# Shaping a minibinder for ribosomal protein bL25

A tyrosine stands out on the helical side of this site on the large ribosomal subunit protein bL25 from Enterobacterales, offering a broad ring to pack against. Nearby, a loop presents a proline and a phenylalanine. The binder is an 82-residue helical miniprotein that spans both features.

Target sequence: MLTIKANLRIYHKKGATRRLRKQNKCPAVIYNRGQEPSIPIILNQNDILHPEAVIQLYKNNVILLFIENQQPITVKVQELQYHPFKSKLIHIDFTRV

Starting binder: GPSDRALVEEFARTLQDVIRAFERREAPKGRTVGRLFQLLDQIRDPGLKRRIEGLLRIVSDVIRRPKNALRRLRAILRELMQ

All structures and binding outcomes here are computed, and none is measured.

At the start, binder V33, F37 and I63 surround that tyrosine, target Y58. Binder F22, R25, A27 and P66 meet the target loop around P84 and F85. Binder R57 forms a salt bridge with target E52, while binder R64 lies along the target from L49 to V54.

## Trial 1

Changing F to M at position 22 and R to E at position 25 makes predicted affinity far lower than the start's. F22, in the first helix, rests on target P84, and R25, in the following loop, on target F85. The variant has no reliable pose. Losing the ring or reversing the charge could each be responsible.

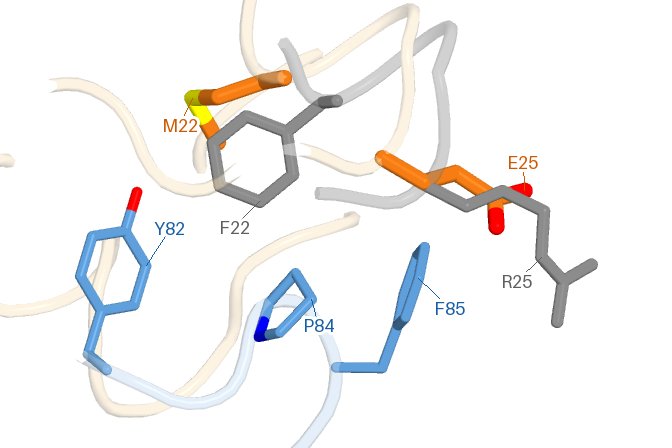
F to M at position 22 and R to E at position 25, with old side chains gray, new ones orange, and target Y82, P84 and F85 blue. Each close-up shows one of several predicted models, with close polar atoms joined by dashes; some don't hold up in repeat predictions, and the text doesn't count them.

## Trial 2

With G to N at position 34, predicted affinity is higher. The glycine, in the second helix, only grazes target Y58, whereas asparagine hydrogen-bonds to that residue's backbone. A short amide seems well suited to reaching this polar group. The edit is carried forward.

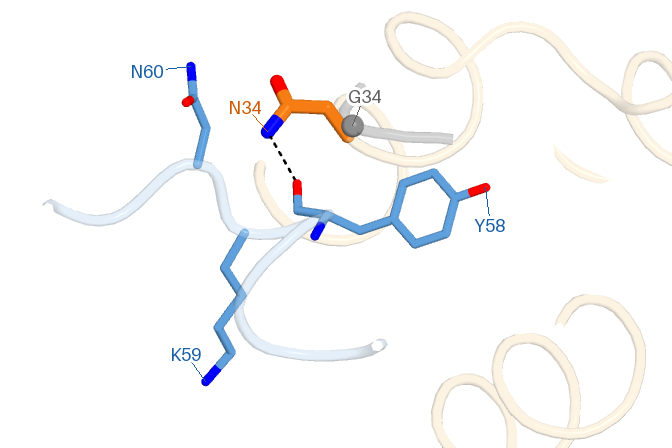
G to N at position 34, beside target Y58, K59 and N60.

## Trial 3

The edit is A to K at position 27, and predicted affinity is much lower than for the best design so far. The loop alanine sits against target P84. Lysine finds no lasting partner and the binder adopts another pose, suggesting that a long, charged side chain fits poorly here.

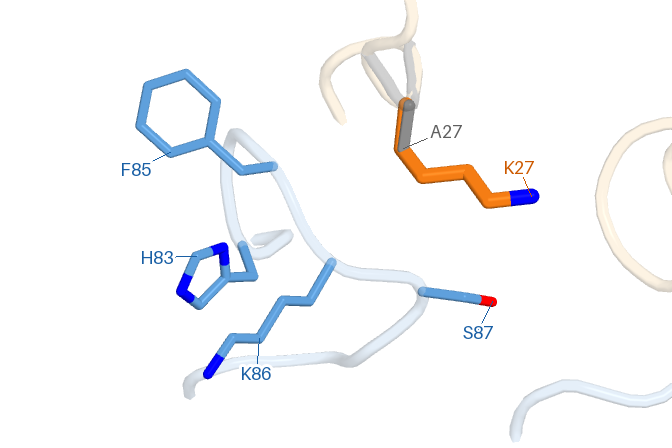
A to K at position 27, with the old binder laid onto the new pose near target H83, F85, K86 and S87.

## Trial 4

Going from N to W at position 34 lowers predicted affinity sharply. The amide that bonds to the backbone of target Y58 is gone, and the binder cannot be placed with confidence. Since glycine is tolerated without that bond, the bulk of the indole is probably part of the problem.

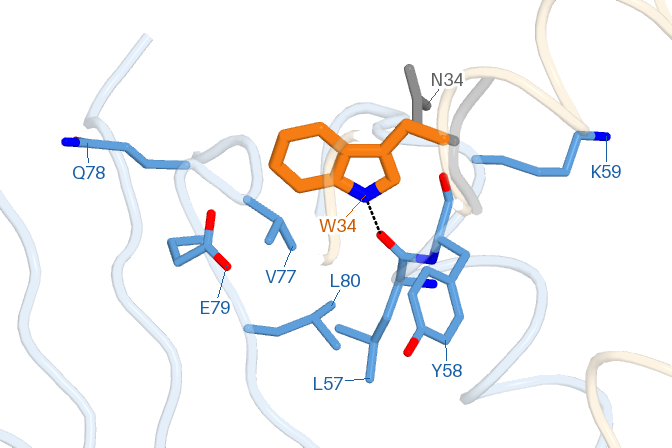
N to W at position 34, with target L57 to K59 and V77 to L80.

## Trial 5

This trial pairs E to G at position 26 with I to V at position 63, and predicted affinity is far lower. Loop residue E26 only brushes target P84, but I63, in the third helix, packs against target Y58 and Y82. No dependable pose remains. Shortening the side chain that meets both rings is the likelier cause, though glycine may also loosen the loop.

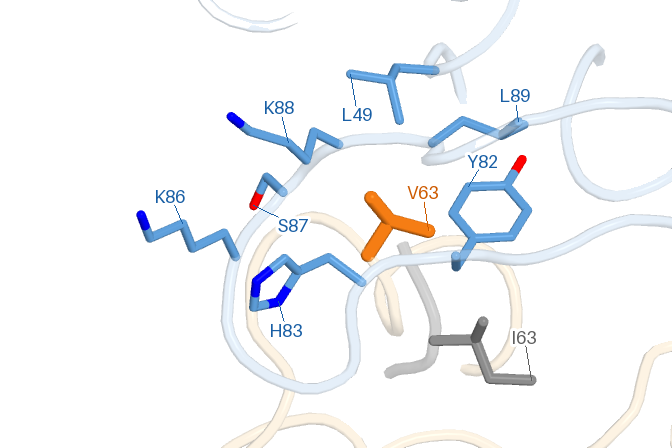
I to V at position 63, laid onto the earlier pose near target L49, Y82, H83 and S87.

## Trial 6

Predicted affinity is about the same after R to K at position 65. Both residues just touch target S87 from the loop after the third helix, so the swap preserves the charge and the marginal contact. The arginine stays.

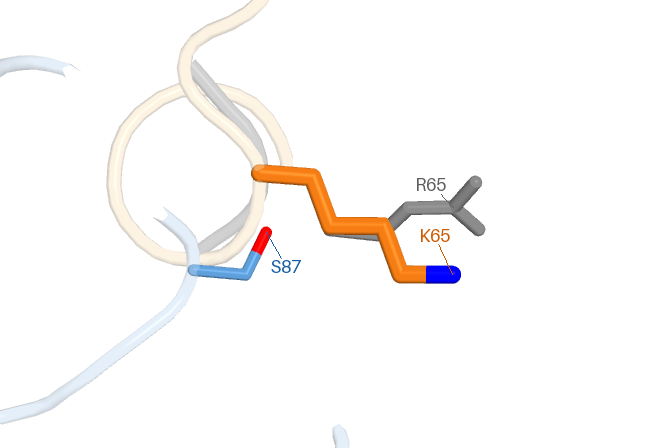
R to K at position 65, next to target S87.

## Trial 7

Combining I to V at position 63 with R to W at position 65 gives much lower predicted affinity. The complex is too uncertain to show new contacts. Valine again removes a carbon from the side chain facing target Y58 and Y82, which adds to the suspicion, but a bulky tryptophan near target S87 could contribute.

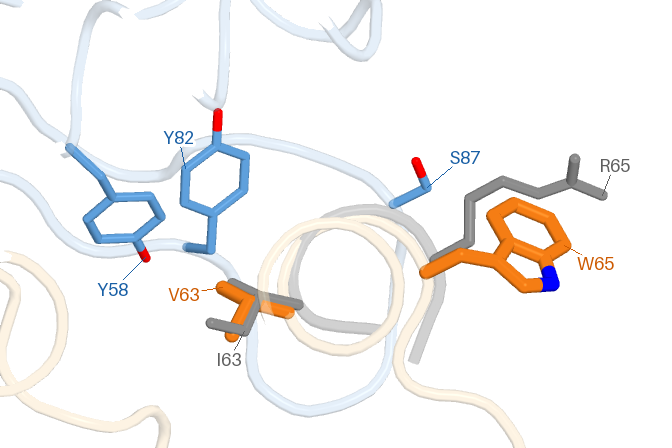
I to V at position 63 and R to W at position 65, with target Y58, Y82 and S87.

## Trial 8

The edits are R to F at position 25 and I to W at position 63. Predicted affinity is far lower, and no trustworthy pose emerges. Tryptophan may overfill the space isoleucine occupies against target Y58 and Y82, although replacing the arginine on target F85 clouds that reading.

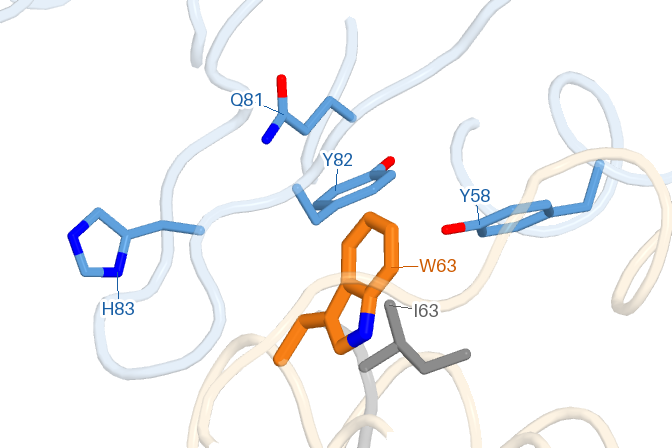
I to W at position 63, laid onto the earlier pose beside target Y58, Q81, Y82 and H83.

## Trial 9

Together, A to L at position 27 and R to L at position 57 lower predicted affinity greatly. Leucine may crowd target P84 where alanine fits. In the third helix, it cannot reproduce the salt bridge from R57 to target E52. Without a credible pose, either explanation remains open.

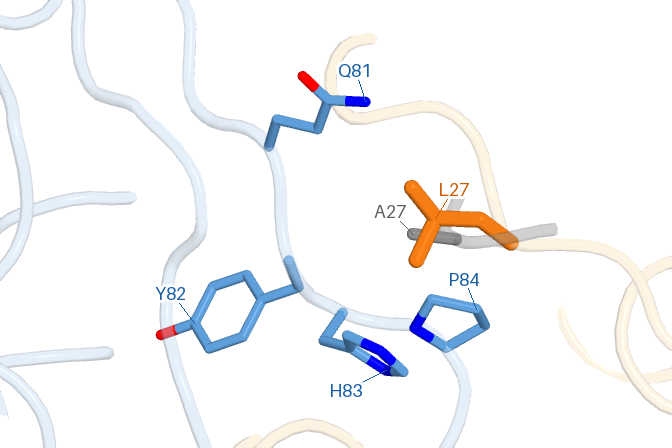
A to L at position 27, facing target Q81, Y82, H83 and P84.

## Trial 10

On its own, I to T at position 63 leaves predicted affinity far lower. The binder's placement becomes uncertain, and this time one position is responsible. Threonine is branched like isoleucine but shorter and polar, so target Y58 and Y82 appear to need a fuller hydrocarbon surface.

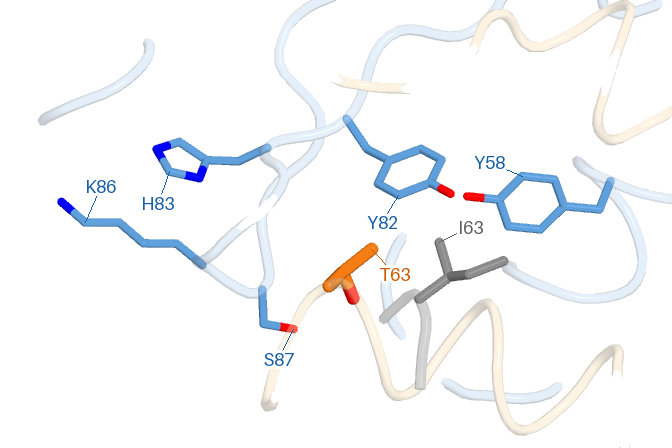
I to T at position 63, among target Y58, Y82, H83, K86 and S87.

## Trial 11

After F to L at position 37 and P to A at position 66, predicted affinity is much lower. From the second helix, F37 covers target I55, Y58 and K59, while loop residue P66 lies against target P84, F85 and K86. The variant has no convincing pose. Both edits shrink a packing surface and alanine also frees the backbone, so either could matter.

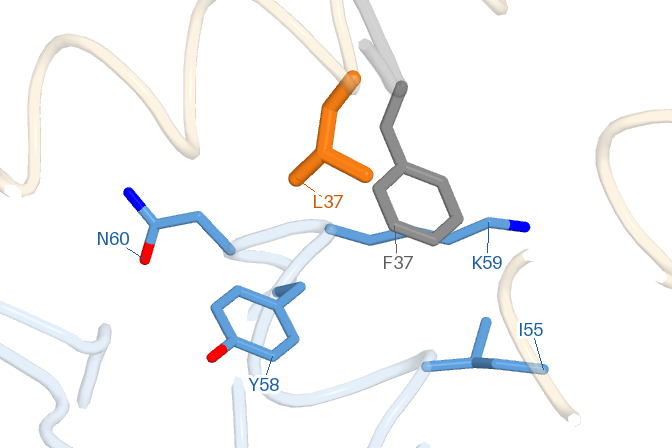
F to L at position 37, laid onto the earlier pose with target I55, Y58, K59 and N60.

## Trial 12

Here V to D at position 33 accompanies R to N at position 65, and predicted affinity is far lower. No pose is reliable. V33, in the second helix, leans on target Y58, and burying a carboxylate there would probably be costly. R65 hardly reaches target S87, making it the weaker suspect.

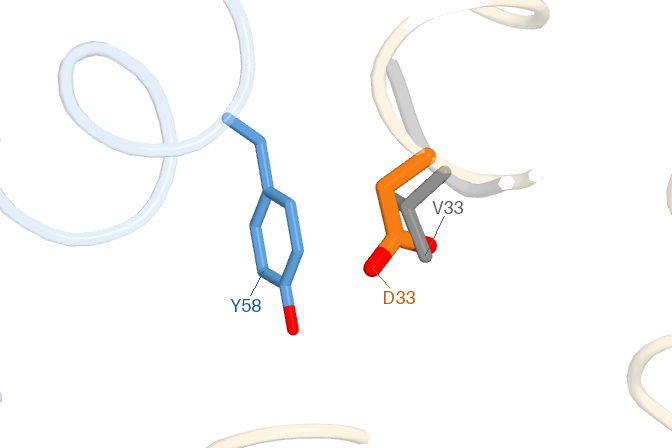
V to D at position 33, laid onto the earlier pose beside target Y58.

## Trial 13

Changing F to M at position 22 and F to E at position 37 sends predicted affinity far lower. The binder gives up one ring on target P84 and another on target I55, Y58 and K59, and its position becomes doubtful. Glutamate seems ill suited to that largely nonpolar patch, but the methionine also features in the loss in trial 1.

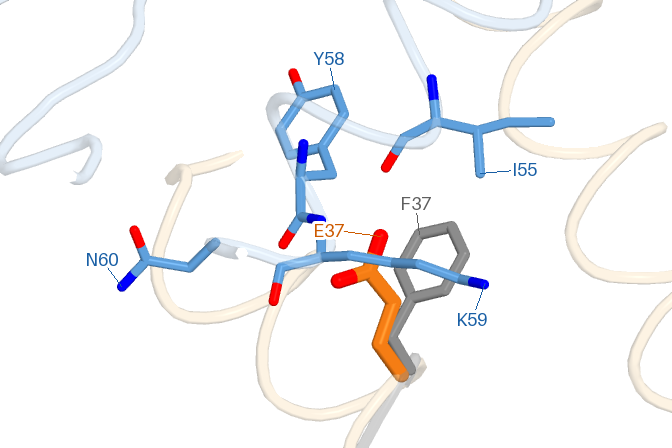
F to E at position 37, laid onto the earlier pose near target I55, Y58, K59 and N60.

## Trial 14

With R to G at position 25 and I to Q at position 58, predicted affinity is higher. Glycine trades the arginine's packing on target F85 for a light touch on P84 and F85. Binder position 58, in the third helix, makes no persistent target contact before or after. The contacts do not explain the gain, and both edits are carried forward.

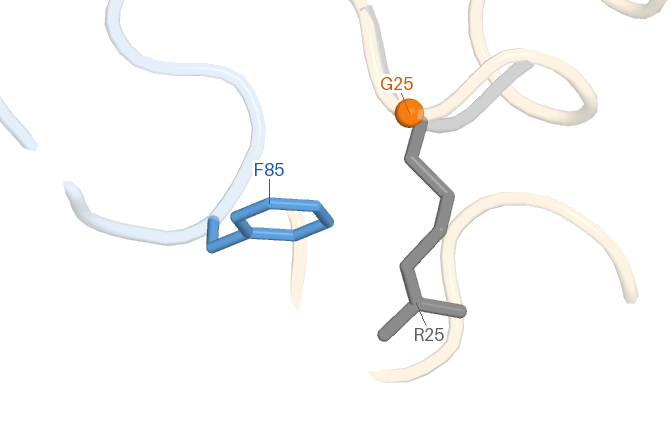
R to G at position 25, next to target F85.

## Trial 15

The pair F to Y at position 22 and G to F at position 30 makes predicted affinity much higher. Tyrosine keeps the ring contact with target P84. In the second helix, glycine only skims target Y58 and L80, whereas F30 packs against target Y58, N60, V77, E79 and L80. Filling this space between the target's helix and strand plausibly drives the gain, though neither edit is tested alone. Both join the best design so far.

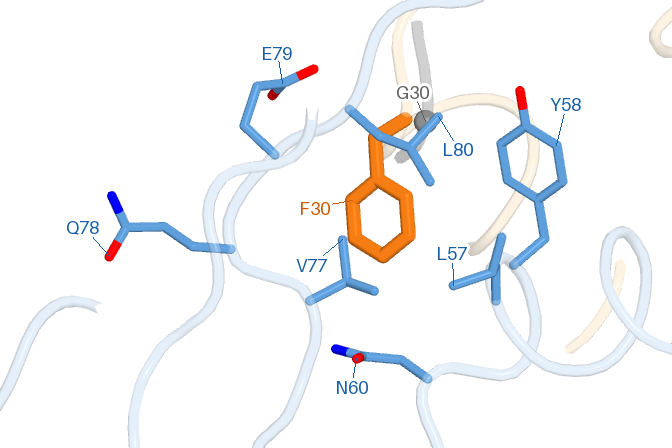
G to F at position 30, with target Y58, N60 and V77 to L80.

## Trial 16

Making R to Y at position 57 and R to K at position 65 leaves predicted affinity essentially unchanged. Tyrosine loses the salt bridge to target E52 but still packs against target I55, and lysine grazes target S87 as arginine does. The salt bridge therefore looks dispensable when packing is preserved. Neither edit is kept.

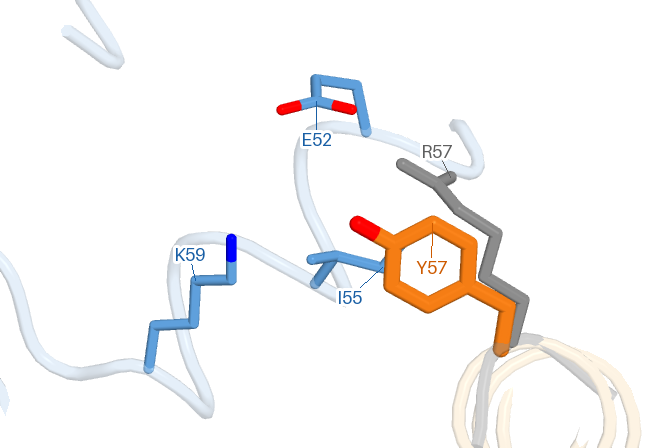
R to Y at position 57, beside target E52, I55 and K59.

## Trial 17

With A to M at position 27 and R to A at position 57, predicted affinity is lower. In the best design so far, A27 rests on target Y82 and P84; methionine meets target Q81 instead. Alanine at position 57 loses both target E52 and I55. Binder N34 gains a hydrogen bond to the backbone of target K59, apparently too little to compensate.

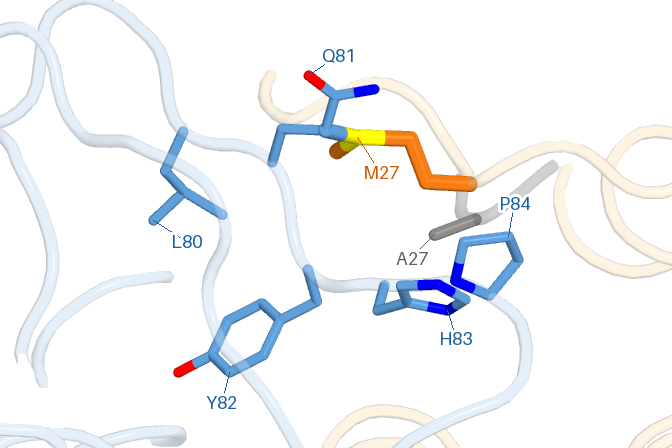
A to M at position 27, along target L80 to P84.

## Trial 18

Trimming A to G at position 27 holds predicted affinity about level. Packing on target Y82 and P84 gives way to glancing contacts with Q81, Y82 and P84. The methyl group seems to add little, so staying small may be what counts here. Alanine is retained.

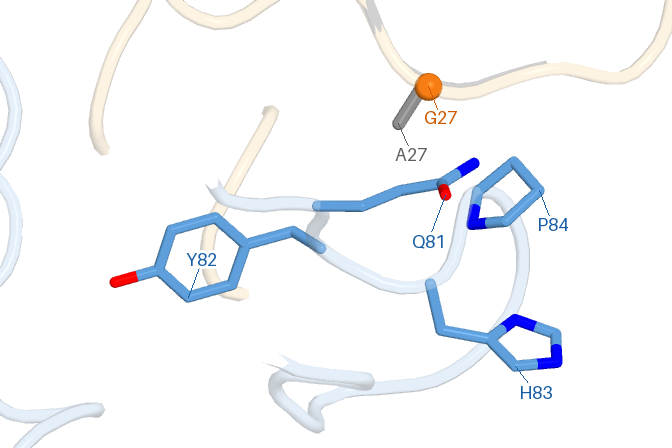
A to G at position 27, facing target Q81, Y82, H83 and P84.

## Trial 19

The edits G to F at position 25 and P to N at position 66 give far lower predicted affinity. There is no secure pose to inspect. Phenylalanine adds bulk where glycine just reaches target P84 and F85, and asparagine replaces the rigid ring lying on target P84, F85 and K86. Either could upset the fit around this loop.

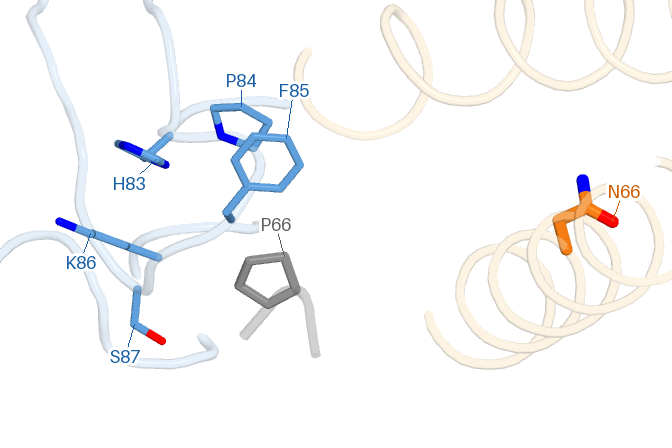
P to N at position 66, laid onto the earlier pose along target H83 to S87.

## What this target wants

The best design overall comes from trial 15, with far higher predicted affinity than the start. It carries F to Y at position 22, R to G at position 25, G to F at position 30, G to N at position 34 and I to Q at position 58.

Final binder: GPSDRALVEEFARTLQDVIRAYERGEAPKFRTVNRLFQLLDQIRDPGLKRRIEGLLRQVSDVIRRPKNALRRLRAILRELMQ

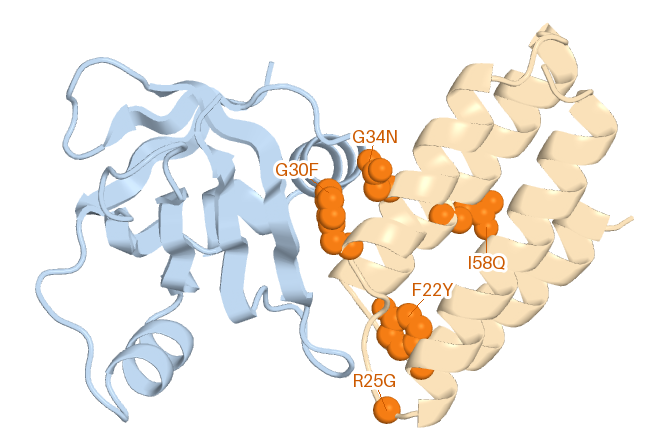
The final complex, with the target pale blue, the binder pale orange and side chains that differ from the start as orange spheres.

The predictions favor a nonpolar collar around target Y58, built from binder F30, V33, F37 and I63, with F30 extending onto the neighboring strand and N34 bonding to the target backbone. Isoleucine is preferred over everything tried at position 63, although only threonine is tested alone.

Around target P84 and F85, they favor an aromatic ring at binder position 22, alanine or glycine at 27 and proline at 66. The evidence for 22 and 66 comes from paired edits, as does that for binder G25 and Q58. Binder position 57 accepts arginine or tyrosine, both long enough to reach target I55, and position 65 accepts arginine or lysine. Binder R64 packs against target P51 and V54 and makes a backbone hydrogen bond with target S87, but is never varied.

The clearest things to avoid in the binder are lysine at 27, tryptophan at 34 and threonine at 63. Less directly, the predictions also disfavor acidic residues at 33 and 37, larger side chains at 27 and loss of the proline at 66.